Student: What are the two sequences?

Tutor: The target is a Bacteroidota protein containing an alpha-amylase/branching enzyme C-terminal all-beta domain: MDEANKTIAFERNHLIFVFNFHPSNSIPGYKFPVPRSGAYRLILNSDDLAFGGHGRIDPNTTYISKNDGSGNKLSIYNTNRTAQVFERMV

The starting binder is an antibody Fv: VH: QVQLVQSGSEVKKPGASVKVSCKASGYRFSIHTISWVRQAPGQGLEWMGWILAVFGMKKYGNNLQGRVTVTTDTSTATAYMEVRSLTSDDTAVYYCARSSPYDGPLSFDVWGQGTLVTVSS VL: DVVMTQSPLSLPVTLGQPASISCRSSQSLVYFDGNNLLNWFQQRPGQSPRRLIYKASNRASGVPDRFSGSGSGTTFTLKISRVEAEDVGIYYCMQNLQTPLTFGQGTKVEIK

This is the structural model for those sequences.
Amino acid sequence: MDEANKTIAFERNHLIFVFNFHPSNSIPGYKFPVPRSGAYRLILNSDDLAFGGHGRIDPNTTYISKNDGSGNKLSIYNTNRTAQVFERMV
Amino acid sequence: QVQLVQSGSEVKKPGASVKVSCKASGYRFSIHTISWVRQAPGQGLEWMGWILAVFGMKKYGNNLQGRVTVTTDTSTATAYMEVRSLTSDDTAVYYCARSSPYDGPLSFDVWGQGTLVTVSS
Amino acid sequence: DVVMTQSPLSLPVTLGQPASISCRSSQSLVYFDGNNLLNWFQQRPGQSPRRLIYKASNRASGVPDRFSGSGSGTTFTLKISRVEAEDVGIYYCMQNLQTPLTFGQGTKVEIK
Repeated sequence: MDEANKTIAFERNHLIFVFNFHPSNSIPGYKFPVPRSGAYRLILNSDDLAFGGHGRIDPNTTYISKNDGSGNKLSIYNTNRTAQVFERMV
Repeated sequence: QVQLVQSGSEVKKPGASVKVSCKASGYRFSIHTISWVRQAPGQGLEWMGWILAVFGMKKYGNNLQGRVTVTTDTSTATAYMEVRSLTSDDTAVYYCARSSPYDGPLSFDVWGQGTLVTVSS
Repeated sequence: DVVMTQSPLSLPVTLGQPASISCRSSQSLVYFDGNNLLNWFQQRPGQSPRRLIYKASNRASGVPDRFSGSGSGTTFTLKISRVEAEDVGIYYCMQNLQTPLTFGQGTKVEIK
């Protein structure tokens, strides 16, 4: 958990959960570790207009993990006051 | 089998509160959203809000903000909706409905059986 | 708010004949992925709603193939190719593009 930015990222049951609880700070290019390399898709996004968000994230984006020498990472736009859930494709 | 089973009907006086439960089974409660939808007698459907069980993120419908509270208990896979300061206009059947993350946002793929709340003096 | 307008509000039908229900939205329901975020629900007398169609044209699991959805943008149609007695009830369209989620007024289908 990043306490200053009020963010948490974790894996449960093969899904990746990313939360930003900060009232105002969104983090472009937010990097976090994932357990397996590959492509990931966004399956739930509370920033979607249907959930009352601001629609800041393209739901068609495919997220490809990159190994930065310390493990596989994803990079996302971690919007404020939202939940995002990712699923590995394949 | 996916099921949403709601608590039984209630009769309330104006000014009281009601809390309706919605017990989920047969799926992973934490990644599906639960919405609440109400239907006054002889009337259409009105969306009241959604909740995501993980960390309790939620939003309410615009005209119900302030009187409605939605919550979840992940240990029992149960969603709750409370309506405070009831008036006769709140007499309705209250439904819970879940939404699969794979069918687009908030598409209400499974519905509870409904809970009739009657508000009379 | 996105206003959803259904027509007709009452639809008497003959068993075995086709039926068609229209739904119009006050703004486009096209999502970023090109899908139209429009759903159809059936509510039989005394029952909870049941999802028939999601994303304008996708039939939900267990829904008979006599039900089909079509349309895009602001105009959508639910068709029943051959009405059966069990199809009596009220049909609602709903948009799930943005909050607040909104339903049409309903179309009551009944046998002549």

Student: Where do they meet?

Tutor: VH covers hydrophobic strand residues, including F17, F19 and I43, and reaches E87. Both chains meet the short helix of L49, A50 and F51, and VL extends to loop residues D48 and P59. Binder residues carry VH or VL, numbered sequentially along each chain; bare residues are the target's. Every structure and outcome here is a model's prediction, not a laboratory measurement.

Student: Does VH V54K + VH Y102H push predicted affinity up or down?

Tutor: Far down, with no reliable pose. VH V54 in CDR-H2 lay against F17 and F19, while VH Y102 in CDR-H3 touched I43 and hydrogen-bonded to E87. Lysine brings charge to an aromatic patch, and histidine may fall short of E87. Either could be responsible.

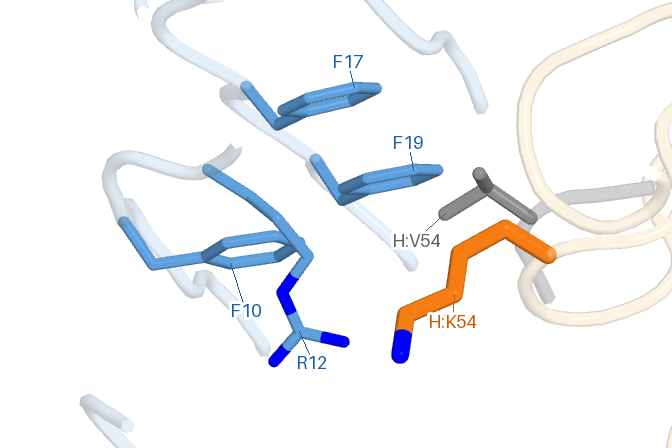
VH V54K near F17 and F19, with the old side chain gray, the new one orange and target residues blue. Here and below, any dashes link polar atoms that lie close in one sampled model; a bond that most other predictions lack is treated as absent in the text.

Student: Does VH I31V make the binder less effective in the model?

Tutor: No, about equally effective. Valine keeps this CDR-H1 position's contacts with L15 and F17, so isoleucine's extra carbon seems dispensable. The starting sequence remains the working design.

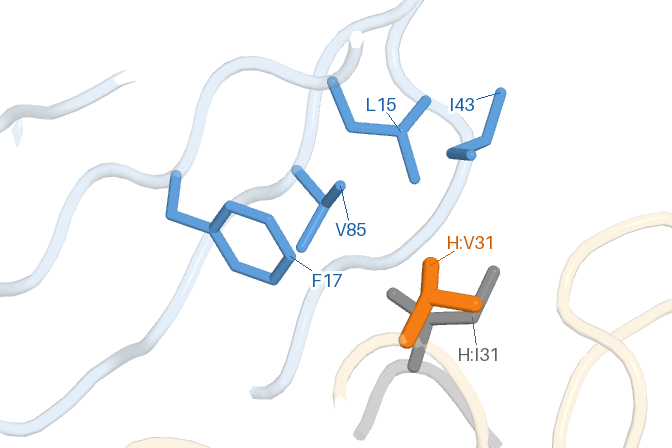
VH I31V beside L15 and F17.

Student: Is predicted binding worse or better with VH T33F + VH P101V?

Tutor: Much worse, and the pose becomes uncertain. VH T33 sat against F51, and VH P101 against I43. Phenylalanine may crowd the helix, and replacing proline may loosen CDR-H3, but the effects can't be separated.

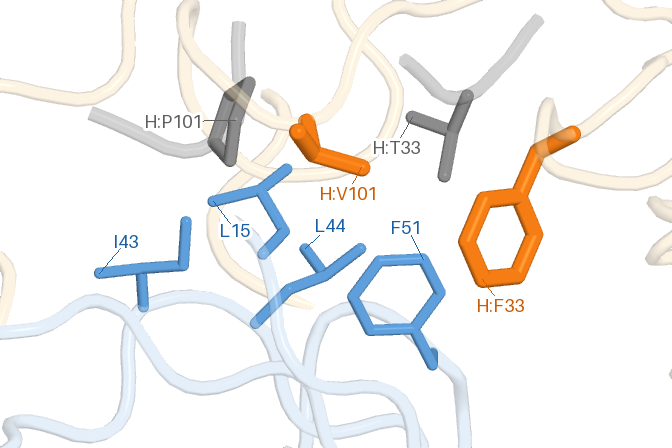
VH T33F + VH P101V with I43, L44 and F51.

Student: Does VH P101T alone make a weaker predicted binder?

Tutor: Yes, weaker. Threonine only grazes I43, and VH M57 loses F21. Proline's ring probably supplies both a nonpolar contact and a loop shape that branched side chains reproduce poorly.

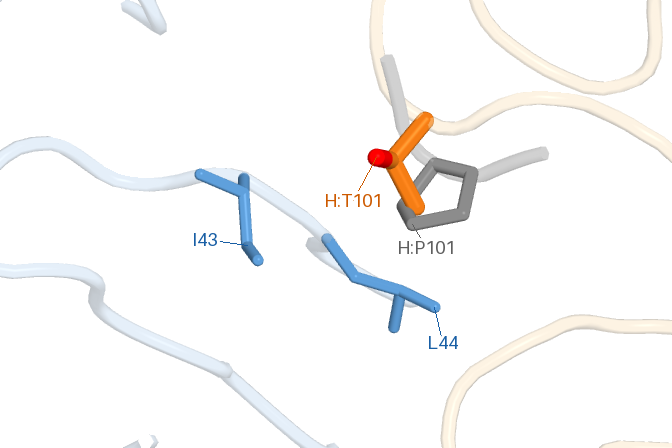
VH P101T beside I43 and L44.

Student: Would the model class VH Y102F + VL L97P as affinity-enhancing, affinity-reducing or neutral?

Tutor: Strongly affinity-reducing, with no dependable placement. Phenylalanine lacks the hydroxyl for bonding to E87. Proline could distort CDR-L3, where VL L97 made a backbone hydrogen bond with A50. Both are plausible causes.

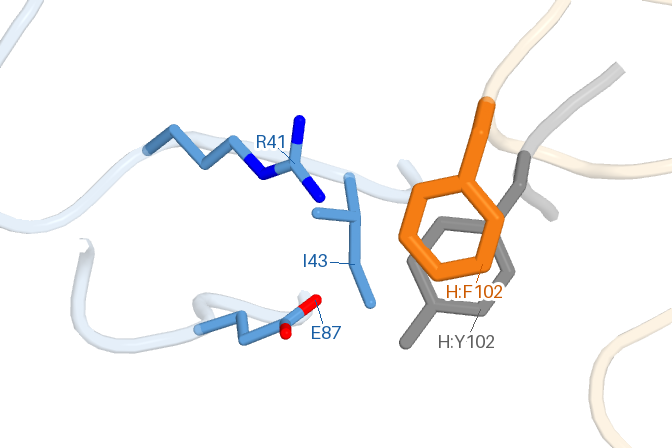
VH Y102F with R41, I43 and E87.

Student: Is VH V54F + VL T99A bad news for predicted binding?

Tutor: Neither good nor bad, so it isn't kept. VH F54 trades F17 for F10 and R12, retaining F19. VL A99 loses threonine's hydrogen bonds to the A50 and G52 backbone but keeps the backbone bond with L49. Both could be harmless, or they could cancel.

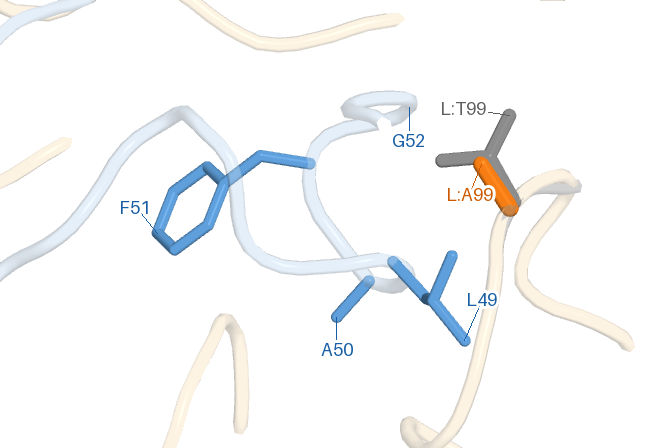
VL T99A beside L49, A50, F51 and G52.

Student: Which way does VH M57H + VH P105I move predicted affinity?

Tutor: Sharply down, leaving no trustworthy pose. VH M57 stretched across F19, F21, T82 and A83, and VH P105 rested on A50 and F51. Histidine is more polar and less pliable than methionine, while isoleucine may reshape CDR-H3.

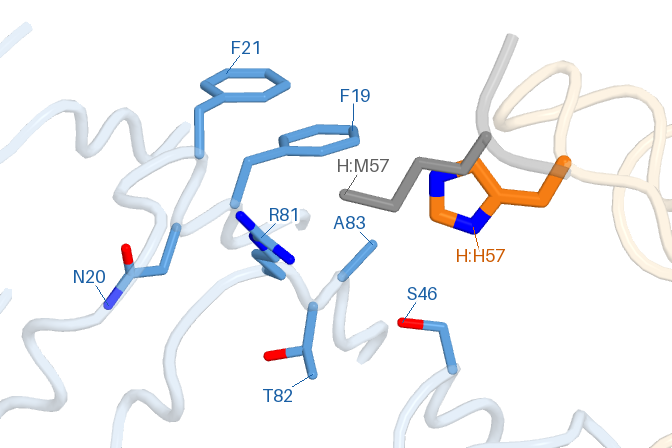
VH M57H among F19, F21, T82 and A83.

Student: Is VH I31S + VL Y31Q expected to bind less effectively?

Tutor: Yes, less effectively. Serine only brushes L15, F17 and L44. In CDR-L1, VL Y31 hydrogen-bonded to D48 and lay against it and P59; glutamine merely skims P59. Both positions lose contact, so neither can take sole blame.

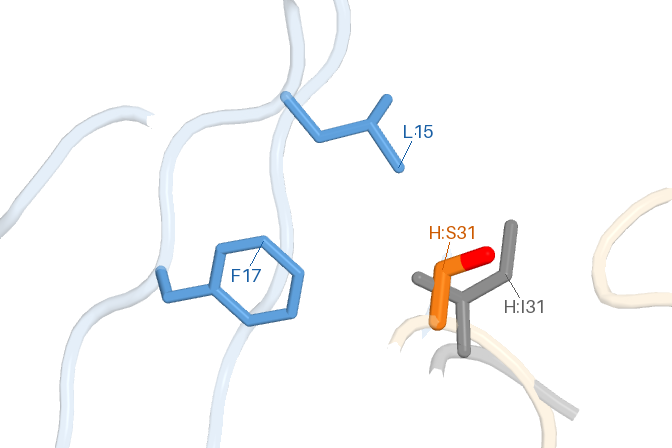
VH I31S beside L15 and F17.

Student: Is modelled binding worse or better with VH F55L + VL L97I?

Tutor: Better, and this becomes the working design. VH L55 gives up I8 but keeps F10, F19 and F21, and VL I97 preserves the backbone bond with A50. VH V54 gains F10 and VH M57 gains R81, though some contacts elsewhere disappear. Leucine may let CDR-H2 settle more comfortably, but neither substitution is tested alone.

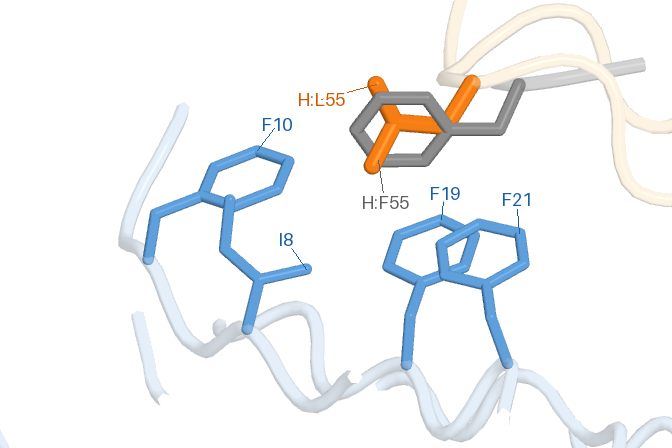
VH F55L with I8, F10, F19 and F21.

Student: Does VH V54F + VH P105A weaken predicted binding?

Tutor: Yes, greatly. VH F54 loses valine's contact with F10, VH A105 keeps F51 but loses A50, and VH W50 and VH L52 also shed contacts. VH V54F appeared earlier in a neutral pair, which casts suspicion on removing the proline, although the background has changed.

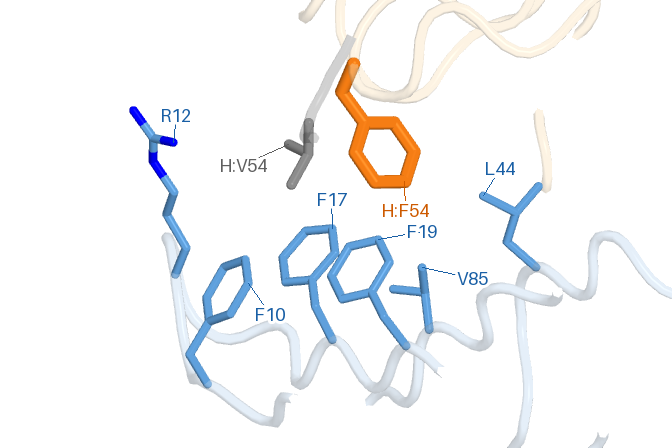
VH V54F near F10, F17 and F19.

Student: How does the model classify VH V54L + VH M57I?

Tutor: As strongly affinity-reducing. VH L54 retains only F17, losing F10 and F19. VH I57 retains only F19, losing F21, R81, T82 and A83. Both remain hydrophobic, so shape seems to matter here, perhaps including methionine's unbranched reach.

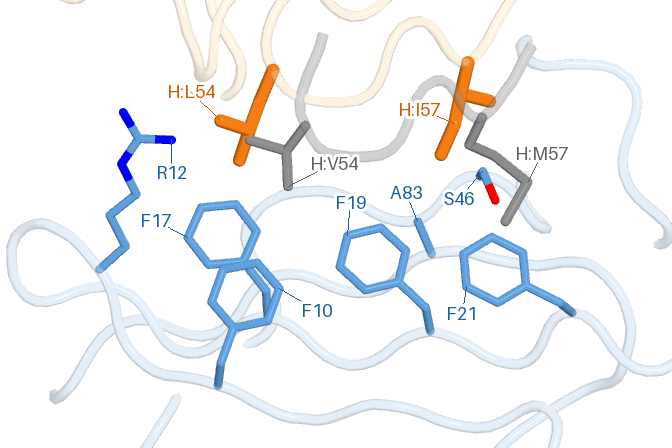
VH V54L + VH M57I with F10, F17, F19, F21 and A83.

Student: Is VL T99A by itself bad news in the predictions?

Tutor: No, good news, and it joins the working design. Alanine gives up threonine's hydrogen bonds to the target backbone but holds the backbone-to-backbone bond with L49. VH K59 now touches G52, and VL L101 touches A50. The smaller side chain may let its neighbours approach. Its earlier partner, VH V54F, might have masked this benefit.

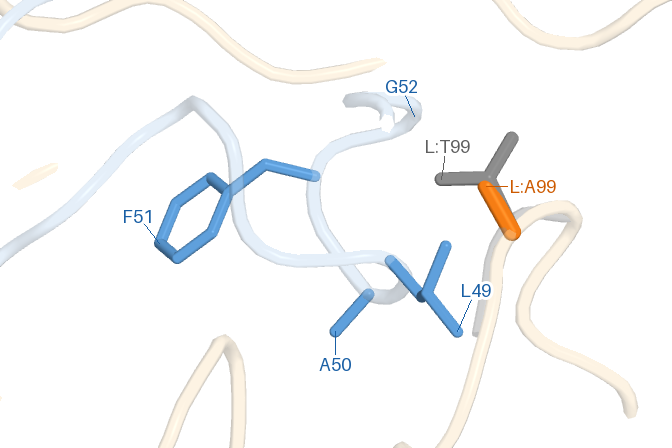
VL T99A with L49, A50, F51 and G52.

Student: Does VL F32I + VL L101N send predicted affinity up or down?

Tutor: Down. VL F32 covered P59 and N60, whereas isoleucine reaches only P59. Asparagine scarcely meets A50, where leucine fitted, and VH K59 loses its hold on G52. Reduced nonpolar coverage at either position could explain it.

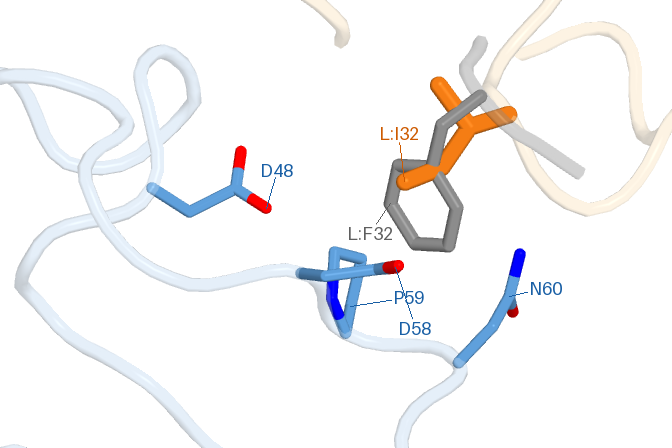
VL F32I near D58, P59 and N60.

Student: Does VH L52G + VH L55S leave a less effective binder in the model?

Tutor: Yes, far less effective, with no settled pose. VH L52 covered F19 and L44, and VH L55 covered F10, F19 and F21. Glycine and serine remove most of that hydrophobic bulk, probably leaving CDR-H2 little grip on the strands.

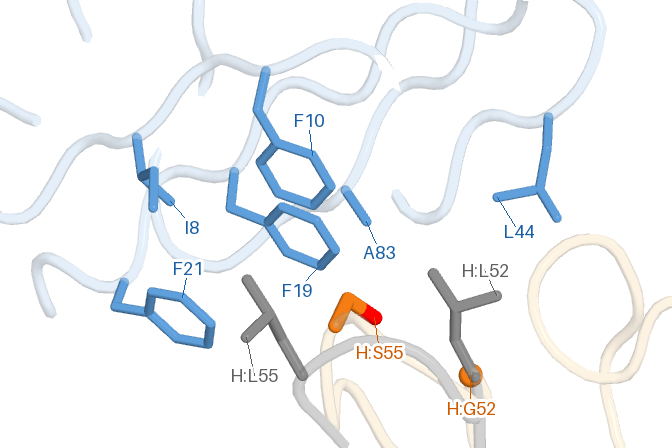
VH L52G + VH L55S, overlaid on the working design's pose, with F10, F19, F21 and L44.

Student: Is expected binding worse or better with VH G104R + VL D33S?

Tutor: Better, so both enter the working design. VH G104 had no consistent contact; arginine forms a salt bridge with D48. VL D33 hardly reached N60; serine hydrogen-bonds to it and removes a negative charge near D58. Both changes plausibly suit this acidic region, but their shares are unknown. VH L55 also gains F17, A83 and V85, while VH I31 leaves L15 and F17.

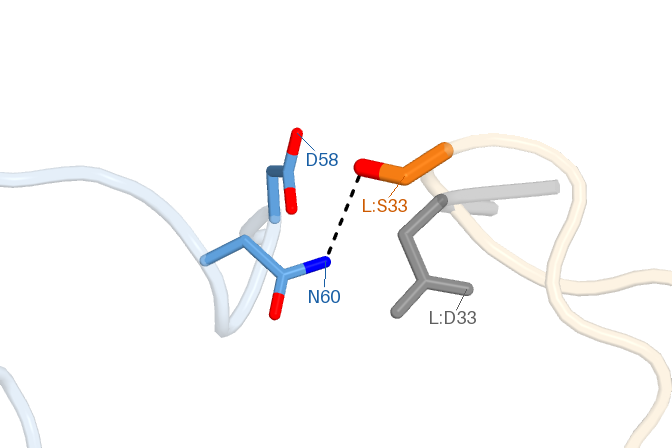
VL D33S near D58 and N60, with the preceding binder overlaid on this variant's pose.

Student: Does VL Y31I + VL Q98Y make a weaker predicted binder?

Tutor: Yes, weaker. VL Y31 hydrogen-bonded to D48 and lay against D48, L49 and P59; isoleucine makes no lasting contact. VL Y98 touches L49, as glutamine did. Losing VL Y31 is the likelier cause, though it isn't isolated.

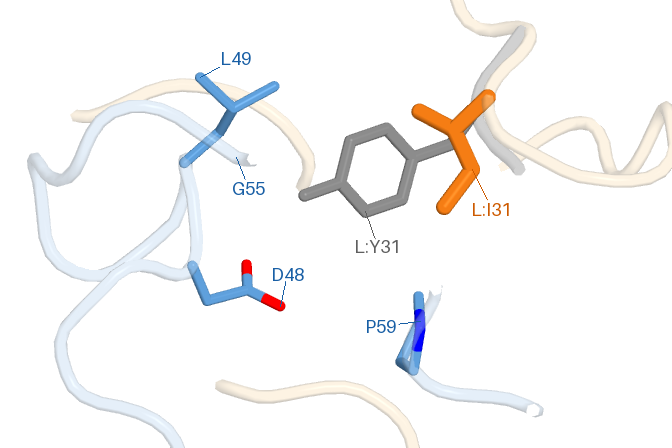
VL Y31I with D48, L49 and P59.

Student: Which design is best overall?

Tutor: The one carrying VH F55L + VH G104R + VL D33S + VL L97I + VL T99A. It is predicted to bind far better than the start, with a confidently modelled interface: VH: QVQLVQSGSEVKKPGASVKVSCKASGYRFSIHTISWVRQAPGQGLEWMGWILAVLGMKKYGNNLQGRVTVTTDTSTATAYMEVRSLTSDDTAVYYCARSSPYDRPLSFDVWGQGTLVTVSS VL: DVVMTQSPLSLPVTLGQPASISCRSSQSLVYFSGNNLLNWFQQRPGQSPRRLIYKASNRASGVPDRFSGSGSGTTFTLKISRVEAEDVGIYYCMQNIQAPLTFGQGTKVEIK

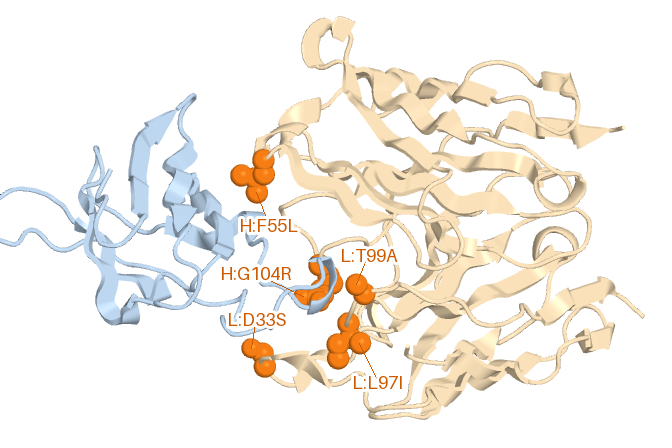
The final complex, with the target pale blue, the binder pale orange and side chains that differ from the start as orange spheres.

Student: What does this target want from a binder?

Tutor: The predictions favor well-fitted aliphatic side chains over F17, F19, L44, A83 and V85, supplied by VH L52, VH V54 and VH L55, with methionine retained at VH 57. They favor VH P101 against I43, VH P105 against F51, and a small VL A99 bonding through its backbone to L49.

At the polar edges, they favor hydrogen bonds from VH Y102 to E87, VL Y31 to D48 and VL S33 to N60, along with VH R104 pairing with D48 and the VL F32 ring against P59.

They disfavor charged, polar or tiny replacements in the CDR-H2 patch, and losing the CDR-H3 prolines or those tyrosines. Even hydrophobic swaps can fit badly. Most of this evidence comes from paired substitutions, so the clearest single-position lessons are proline over threonine at VH 101 and alanine over threonine at VL 99.